A tryptophan sits in a loop of the target, just past the end of a helix, offering a binder a broad aromatic surface among polar neighbours. The target is an HPr domain-containing protein from Alphaproteobacteria, possibly one domain of it, and the binder is a 125-residue nanobody.

Target sequence: MSEQTATASAKIINKLGLHIRPSRHFSSLVRSWDAIVTVRNQDRMAAGDSQLDLLMLLANEGTVLEISATGPQAREAVDSLVKLIEDRFGERE

Starting binder: EVQLLESGGGEVQPGGSLRLSCAASGFTVSEDLMSWYRQAPGKQREWVSTIALDGLTQYAESVKGRFTISRDNAKNTLYLQMSSLRAEDTAVYYCAKTDVDDDSPRRRGRGPDYWGQGTLVTVKP

In silico complex, binder last:
Amino acid sequence: MSEQTATASAKIINKLGLHIRPSRHFSSLVRSWDAIVTVRNQDRMAAGDSQLDLLMLLANEGTVLEISATGPQAREAVDSLVKLIEDRFGERE
Amino acid sequence: EVQLLESGGGEVQPGGSLRLSCAASGFTVSEDLMSWYRQAPGKQREWVSTIALDGLTQYAESVKGRFTISRDNAKNTLYLQMSSLRAEDTAVYYCAKTDVDDDSPRRRGRGPDYWGQGTLVTVKP
């Protein structure tokens, strides 16, 4: 039970993509969970808890991110991150 | 100095309702991630609900549809409205904060950075 694995894909749908504010929100949400999160955009990898790593994914509108997590709250982490993306990171567009 | 002060706990009958409050000081509740956790006697602390910066709410499956997390930015207060309470909801409930502006060296996420003292909710058998 202490080592769970979860994965999901989510498409970026906000116009500005994974820029400074979304990346800050994403990394902060990751840190709230007891899990290690990795995010992939094709051959680019990011530690989910790092705003800088996330910015370097260069994930624009339309990009499909692969999100994986390991840890006691892996499912909660992945599910919350997918919902954040689907909510356009709280942006109107 | 960050402080989180829970209140609103008490005894209720099954099916009853309670509203928990968490008065925050030392930060603004809308600028950080706020969560509720609970711990029943003899069990590990478990996540209940989170409200994100943009107001997106999330719930543990065991409370979905019965509990509502919200915040009042003018009062700098986090709430948990609980309804249809069951005996299994008996626990100490904790308000928790996760920093958004954490520039510490990278770490595995370990959950919230700050915790309140807790408020006891007892649902009578």

Numbering runs sequentially along each chain rather than following an antibody scheme. All structures and binding changes here are computed by a model, not measured.

At the start, that tryptophan, target W33, lies against W47 of the binder's framework. The binder's CDR1 loop meets target S28 and L29 on the preceding helix, CDR2 reaches from target H25 to a second helix carrying S80 to D87, and CDR3 touches residues from target R24 to I36.

Round 1 tries D32S/L33F/D54G. In CDR1, binder D32 has no stable partner and L33 rests on target S28 and L29; in CDR2, D54 touches target H25 and hydrogen-bonds to the G90 backbone. The predicted binding call is a large loss. The model cannot place this variant reliably, so there are no contacts to show which edit is responsible.

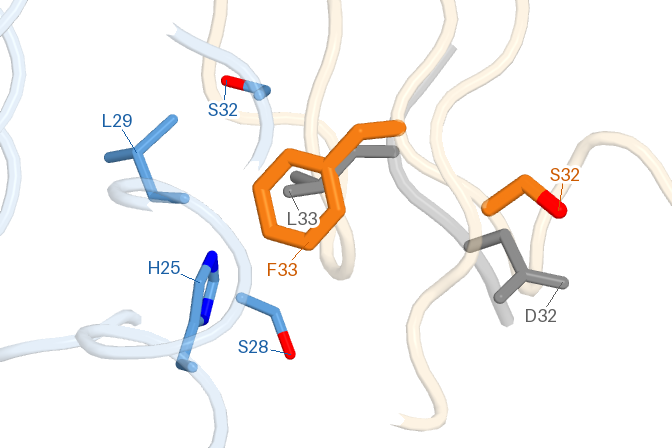
Binder edits L33F and D32S near target H25, S28, L29 and S32, with old side chains gray, new ones orange and target residues blue. Throughout, dashed lines are the polar contacts of just the one model drawn; the discussion ignores those that don't recur across predictions.

Round 2 makes T98D in CDR3, where the threonine lies against target R31 and S32. Were the binder to take on T98D, the expected result would be a severe loss of binding. No dependable pose emerges. Aspartate might seem a natural partner for arginine, but partly burying its charge probably costs more than the attraction repays.

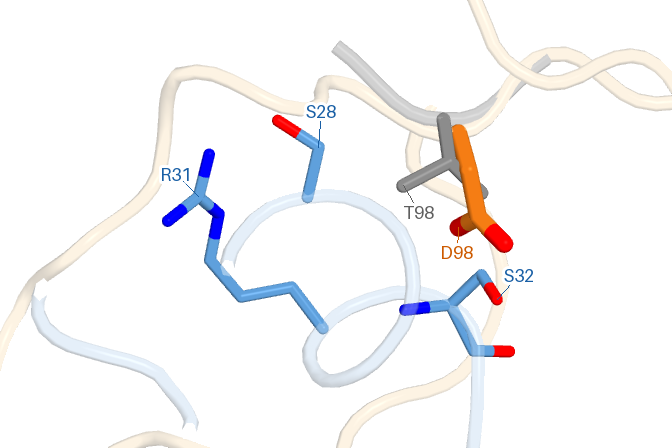
T98D, overlaid on the earlier design's pose, beside target S28, R31 and S32.

Round 3 combines L33F/D54G/D101P. Binder L33 and D54 have the contacts described above, while D101 in CDR3 forms a salt bridge with target R24. In the model, the change seems to hurt badly, and the binder's placement is uncertain. Suspicion falls on the two edits shared with round 1, though neither is isolated here.

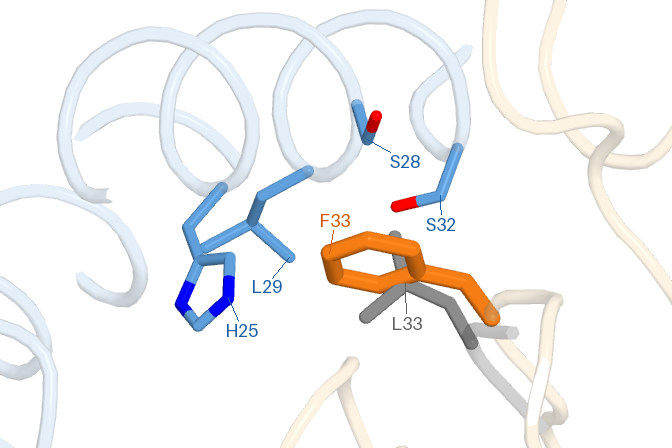
L33F beside target H25, S28, L29 and S32.

Round 4 tries L33I alone, on the leucine that covers target S28 and L29. What L33I does, basically, is boost predicted binding by a wide margin, and this becomes the best design so far. Isoleucine touches the same two residues, but other contacts shift. Binder T50 meets target W33, Q58 moves its hydrogen bond from the backbone of target S80 to that of E76, and D54 loses its bond to target G90. Branching nearer the backbone may seat this particular design better on the helix.

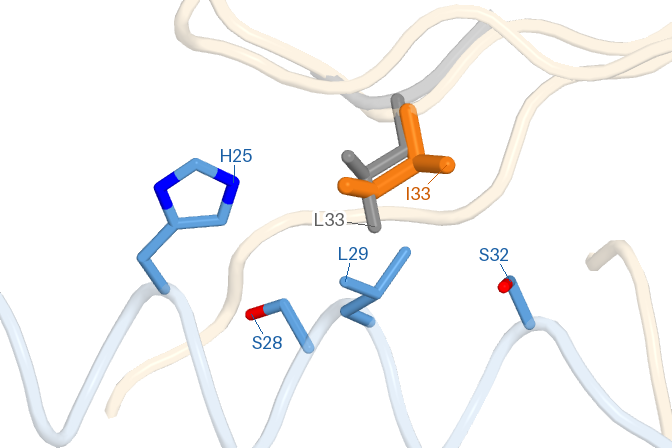
L33I with target H25, S28, L29 and S32.

Round 5 puts R106S/R108W/G111L into CDR3. Binder R106 has no lasting contact, R108 leans on target I36, and G111 shares a backbone hydrogen bond with target R31. With these edits, the modelled complex seems far more loosely bound, and no clear arrangement is found. Added bulk or lost positive charge could be to blame.

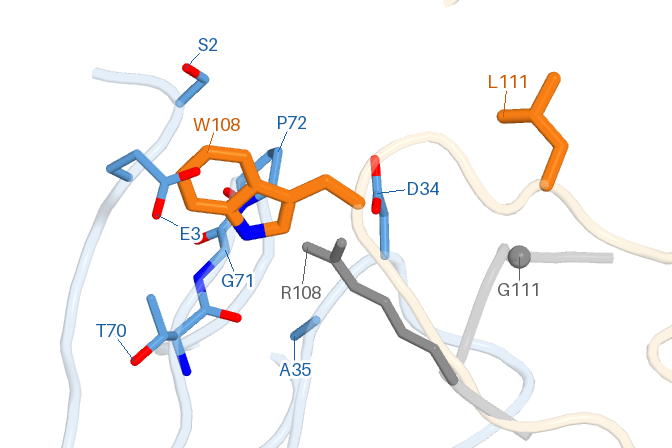
R108W and G111L, overlaid on the earlier design's pose, near target E3, D34, A35 and T70.

Round 6 reverses a charge with D54R. The aspartate touches target H25 and sits near the similarly charged D87. With D54R introduced, the predicted affinity falls. Arginine hydrogen-bonds to the backbone of target G90 but comes close to target R21, and the contacts that binder T50 and Q58 gained in round 4 disappear. The edit probably trades one repulsion for a more costly one.

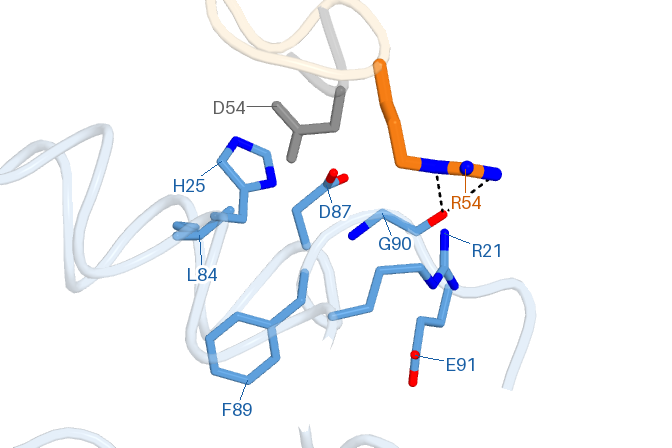
D54R among target R21, H25, D87 and G90.

Round 7 makes A52I in CDR2, where alanine only grazes target H25. The computed call is a gain in binding, so A52I joins L33I in the best design so far. Isoleucine reaches target L29, binder L56 meets target G90, and Q58 hydrogen-bonds to target S80, although a few other contacts lapse. The larger hydrophobic side chain likely fills space that alanine leaves empty.

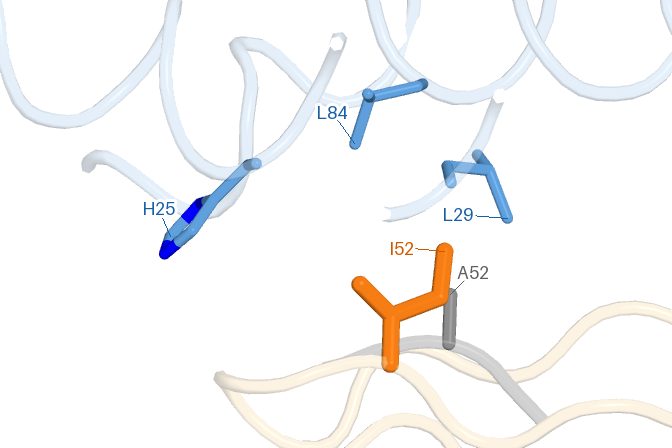
A52I facing target H25, L29 and L84.

Round 8 tests L56Y/G111P/P112E. Binder L56 in CDR2 lies on target D87 and G90, while G111 skims target R31 through D34 and P112 brushes S32. With these edits, the predicted complex seems much more loosely bound. Tyrosine touches target L84 and hydrogen-bonds to D87, but binder I33 and I52 both leave target L29, and framework Y37 loses a hydrogen bond to target Q73. The new bond apparently cannot offset the disturbance elsewhere.

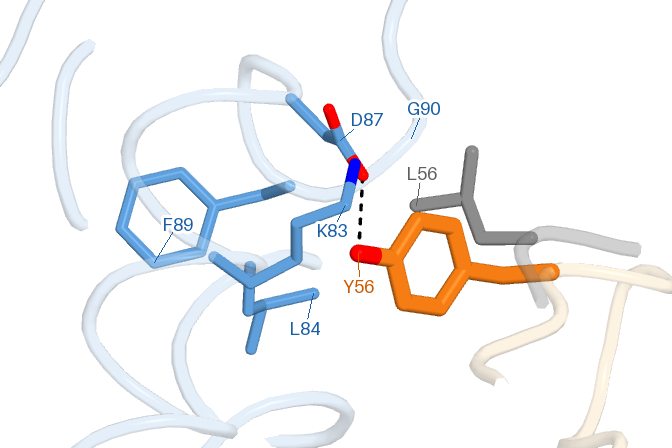
L56Y near target K83, L84, D87 and G90.

Round 9 brings I52L/V100T/R107K. Binder I52 contacts target L29, V100 rests on target S28 and bonds through its backbone to R31, and R107 grazes target D49. The change seems to do next to nothing to predicted binding, and it is not kept. Leucine and threonine reproduce the old contacts, while lysine finds no regular partner. Similar size and chemistry probably explain the tolerance.

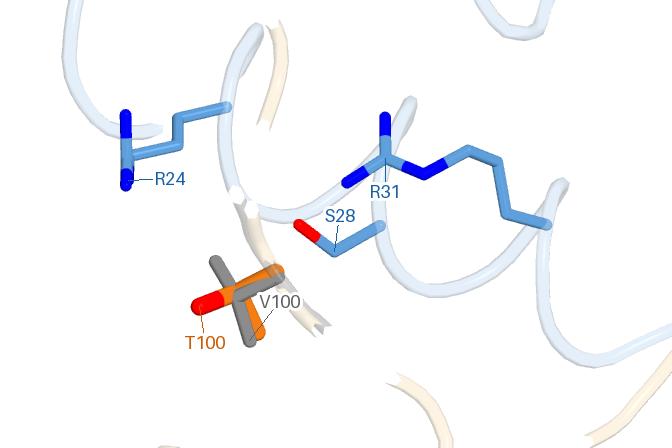
V100T beside target R24, S28 and R31.

Round 10 applies G55F to a CDR2 glycine with no consistent target contact. What G55F does is reduce computed binding. The ring settles against target G90 and no other contact is lost, so the contacts do not explain the drop. The loop may need the backbone freedom of glycine.

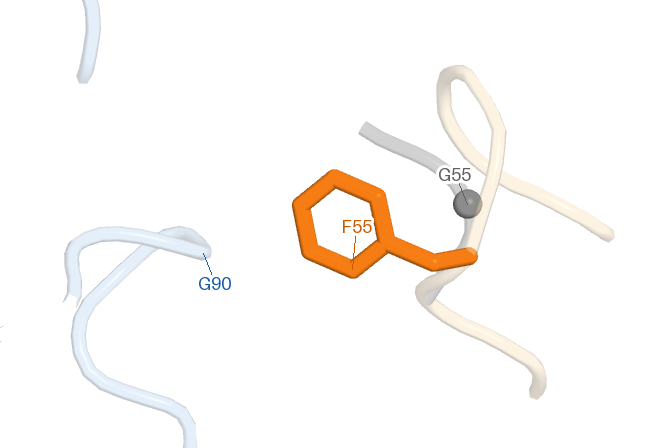
G55F next to target G90.

Round 11 tries I33W, replacing the isoleucine on target S28 and L29. With I33W, the modelled complex seems less tightly bound. The new tryptophan keeps both contacts, reaches target H25 and hydrogen-bonds to S28, yet binder I52 comes off target L29 and L56 off target G90. The large ring probably displaces its neighbours.

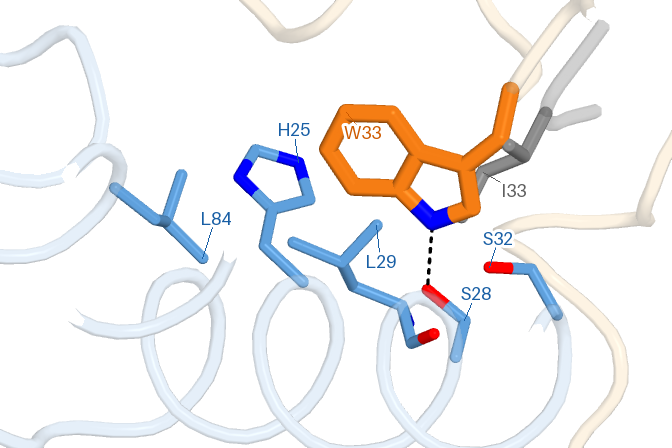
I33W among target H25, S28, L29 and L84.

Round 12 makes I33F at the same spot over target S28 and L29. With I33F introduced, the expected affinity falls. Phenylalanine holds both contacts, but binder I52 again loses target L29. The two aromatic variants together suggest that a ring here crowds the packing around that leucine.

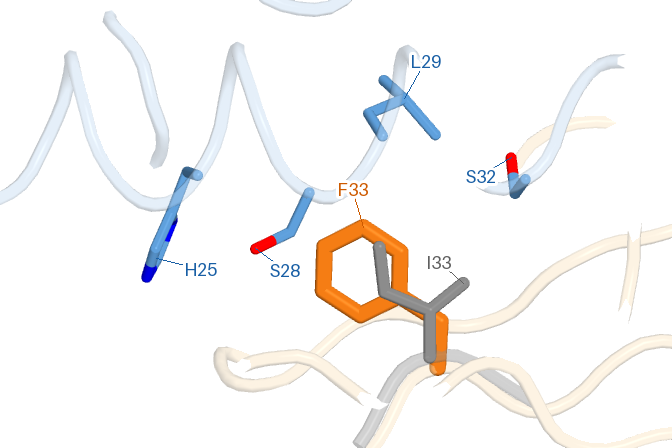
I33F with target H25, S28, L29 and S32.

Round 13 tests R110Y in CDR3, where arginine lightly touches target R31, W33 and D34. The predicted call is essentially no change in binding, and arginine stays. Tyrosine merely brushes target D34, suggesting that neither side chain contributes much.

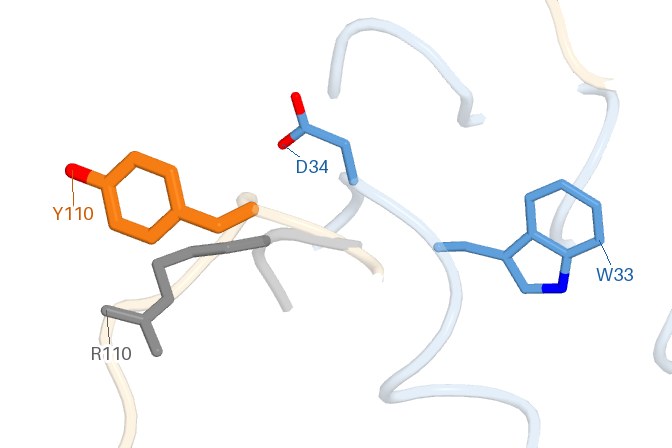
R110Y beside target W33 and D34.

Round 14 combines R107I/G109A/R110E. Binder G109 has a backbone hydrogen bond with target A35, while R107 grazes target D49 and R110 skims R31, W33 and D34. Were the binder to take these on, the predicted result would be weaker binding. Alanine lies against target D34, A35 and I36 without that bond, isoleucine finds no partner, and glutamate sits by target W33 and D34. Either the missing bond or a less positive loop near acidic residues could be responsible.

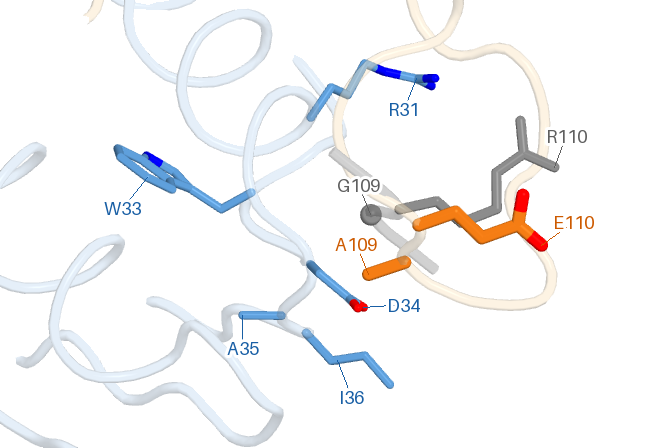
G109A and R110E along target W33, D34, A35 and I36.

Round 15 tries L56P/D101S/G111R. Binder L56 rests on target D87 and G90, D101 by now has no stable contact, and G111 skims target R31 through D34. The change seems to hurt in the model. Proline touches target L84 and G90, serine stays free, and arginine meets target W33 and D34. Binder R106 gains a salt bridge to target D49, but I33 slips off target L29 and Q58 off K83, which may outweigh the additions.

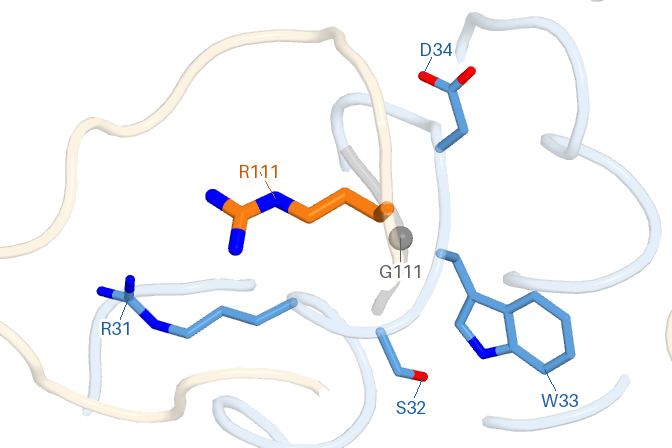
G111R near target R31, S32, W33 and D34.

Round 16 makes G111I alone, on that same glycine beside target R31 through D34. What G111I does, basically, is cut predicted binding sharply. Isoleucine makes only glancing contact. Despite new contacts for binder R106 and R108, I52 leaves target L29, and Y37 and Q58 lose hydrogen bonds to target Q73 and S80. A side chain here probably reshapes CDR3 and shifts the whole binder, consistent with the losses whenever this glycine has been replaced.

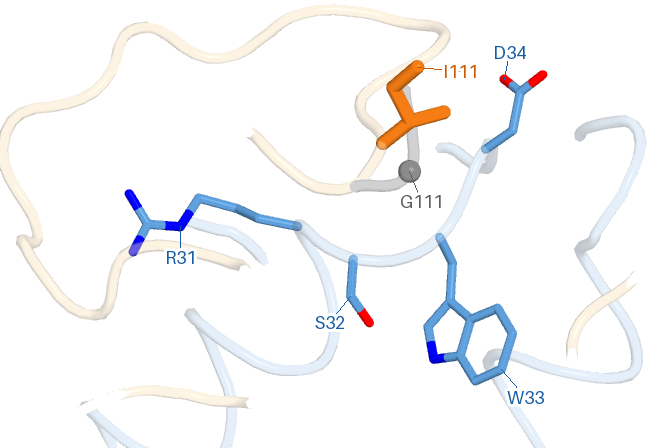
G111I beside target R31, S32, W33 and D34.

Round 17 tests I33A/R108K/G111I. Binder I33 covers target S28 and L29, R108 now only brushes target I36, and G111 skims the stretch around target W33. With these edits, the computed complex seems far more loosely bound, with no trustworthy pose. G111I could account for that alone, so little can be said about the other two.

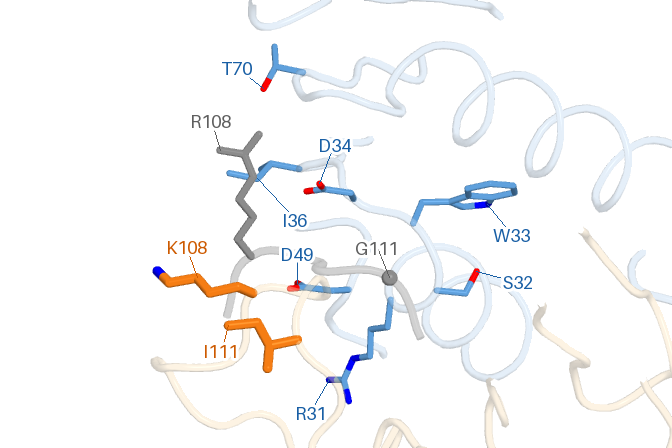
R108K and G111I near target R31, W33, D34 and I36.

Round 18 restores the starting residue with I33L, where isoleucine touches target S28 and L29. With I33L introduced, the predicted affinity holds about steady, and isoleucine is retained. Leucine covers both residues and adds target S32. The large advantage of isoleucine in round 4 therefore seems to depend on context, perhaps because binder I52 now helps cover target L29.

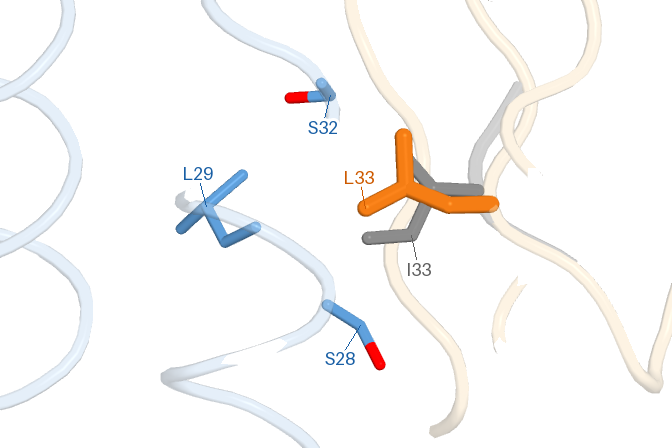
I33L against target S28, L29 and S32.

Round 19 makes D32S/D101A/P105K. Neither binder aspartate has a lasting contact, and P105 in CDR3 grazes target S50. The predicted binding call is a gain, and all three edits are kept. Alanine nestles against target S27 and S28, with a backbone hydrogen bond to S28; serine stays free and lysine brushes target R31. Binder D103, R106 and R107 gain contacts with target Q51, S50 and R31, respectively. CDR3 seems to settle closer, though no single edit can take the credit.

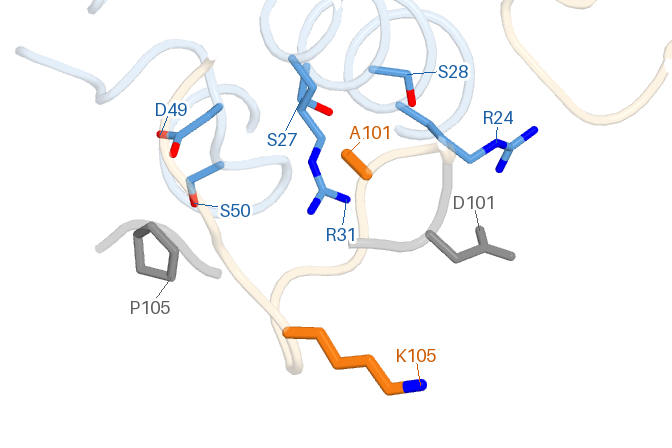
D101A and P105K near target S27, S28, R31 and S50.

The best design overall carries D32S/L33I/A52I/D101A/P105K. It is predicted to bind far better than the starting design, and its interface is modelled with confidence.

Final binder: EVQLLESGGGEVQPGGSLRLSCAASGFTVSESIMSWYRQAPGKQREWVSTIILDGLTQYAESVKGRFTISRDNAKNTLYLQMSSLRAEDTAVYYCAKTDVADDSKRRRGRGPDYWGQGTLVTVKP

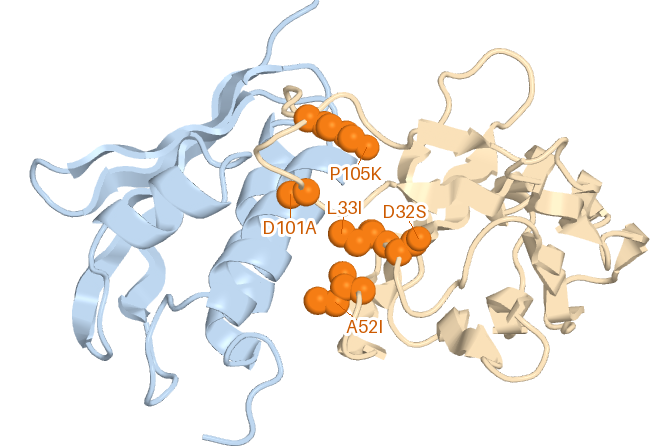
The whole final complex, with the target pale blue, the binder pale orange and side chains that differ from the start as orange spheres.

Against this target, the predictions favor medium-sized aliphatic side chains near target L29: isoleucine or leucine at binder positions 33 and 52. Losing contact with L29 repeatedly accompanies weaker predicted binding, although I52 is not among the final model's steady contacts. Around this patch, the design keeps aromatic W47 on target W33, leucines 53 and 56 on target H25 and D87, and hydrogen bonds from Y37 and Q58 to target Q73 and S80, none of them tested alone. Aspartate is preferred to arginine at binder 54, where it ends up paired with target R21, and neutral threonine to aspartate at 98.

In CDR3, the predictions favor a loop that lies close to the target, with small A101 on the helix, D103 hydrogen-bonded to target S50 through L52, and R106 and R108 paired with target D49 and D34. Glycines at binder 109 and 111 appear to let the backbone bond directly to target R31, W33 and A35. The changes to avoid, by these predictions, are replacing those glycines, especially G111, placing aromatic rings at binder 33 or 55, and introducing arginine at 54 or aspartate at 98.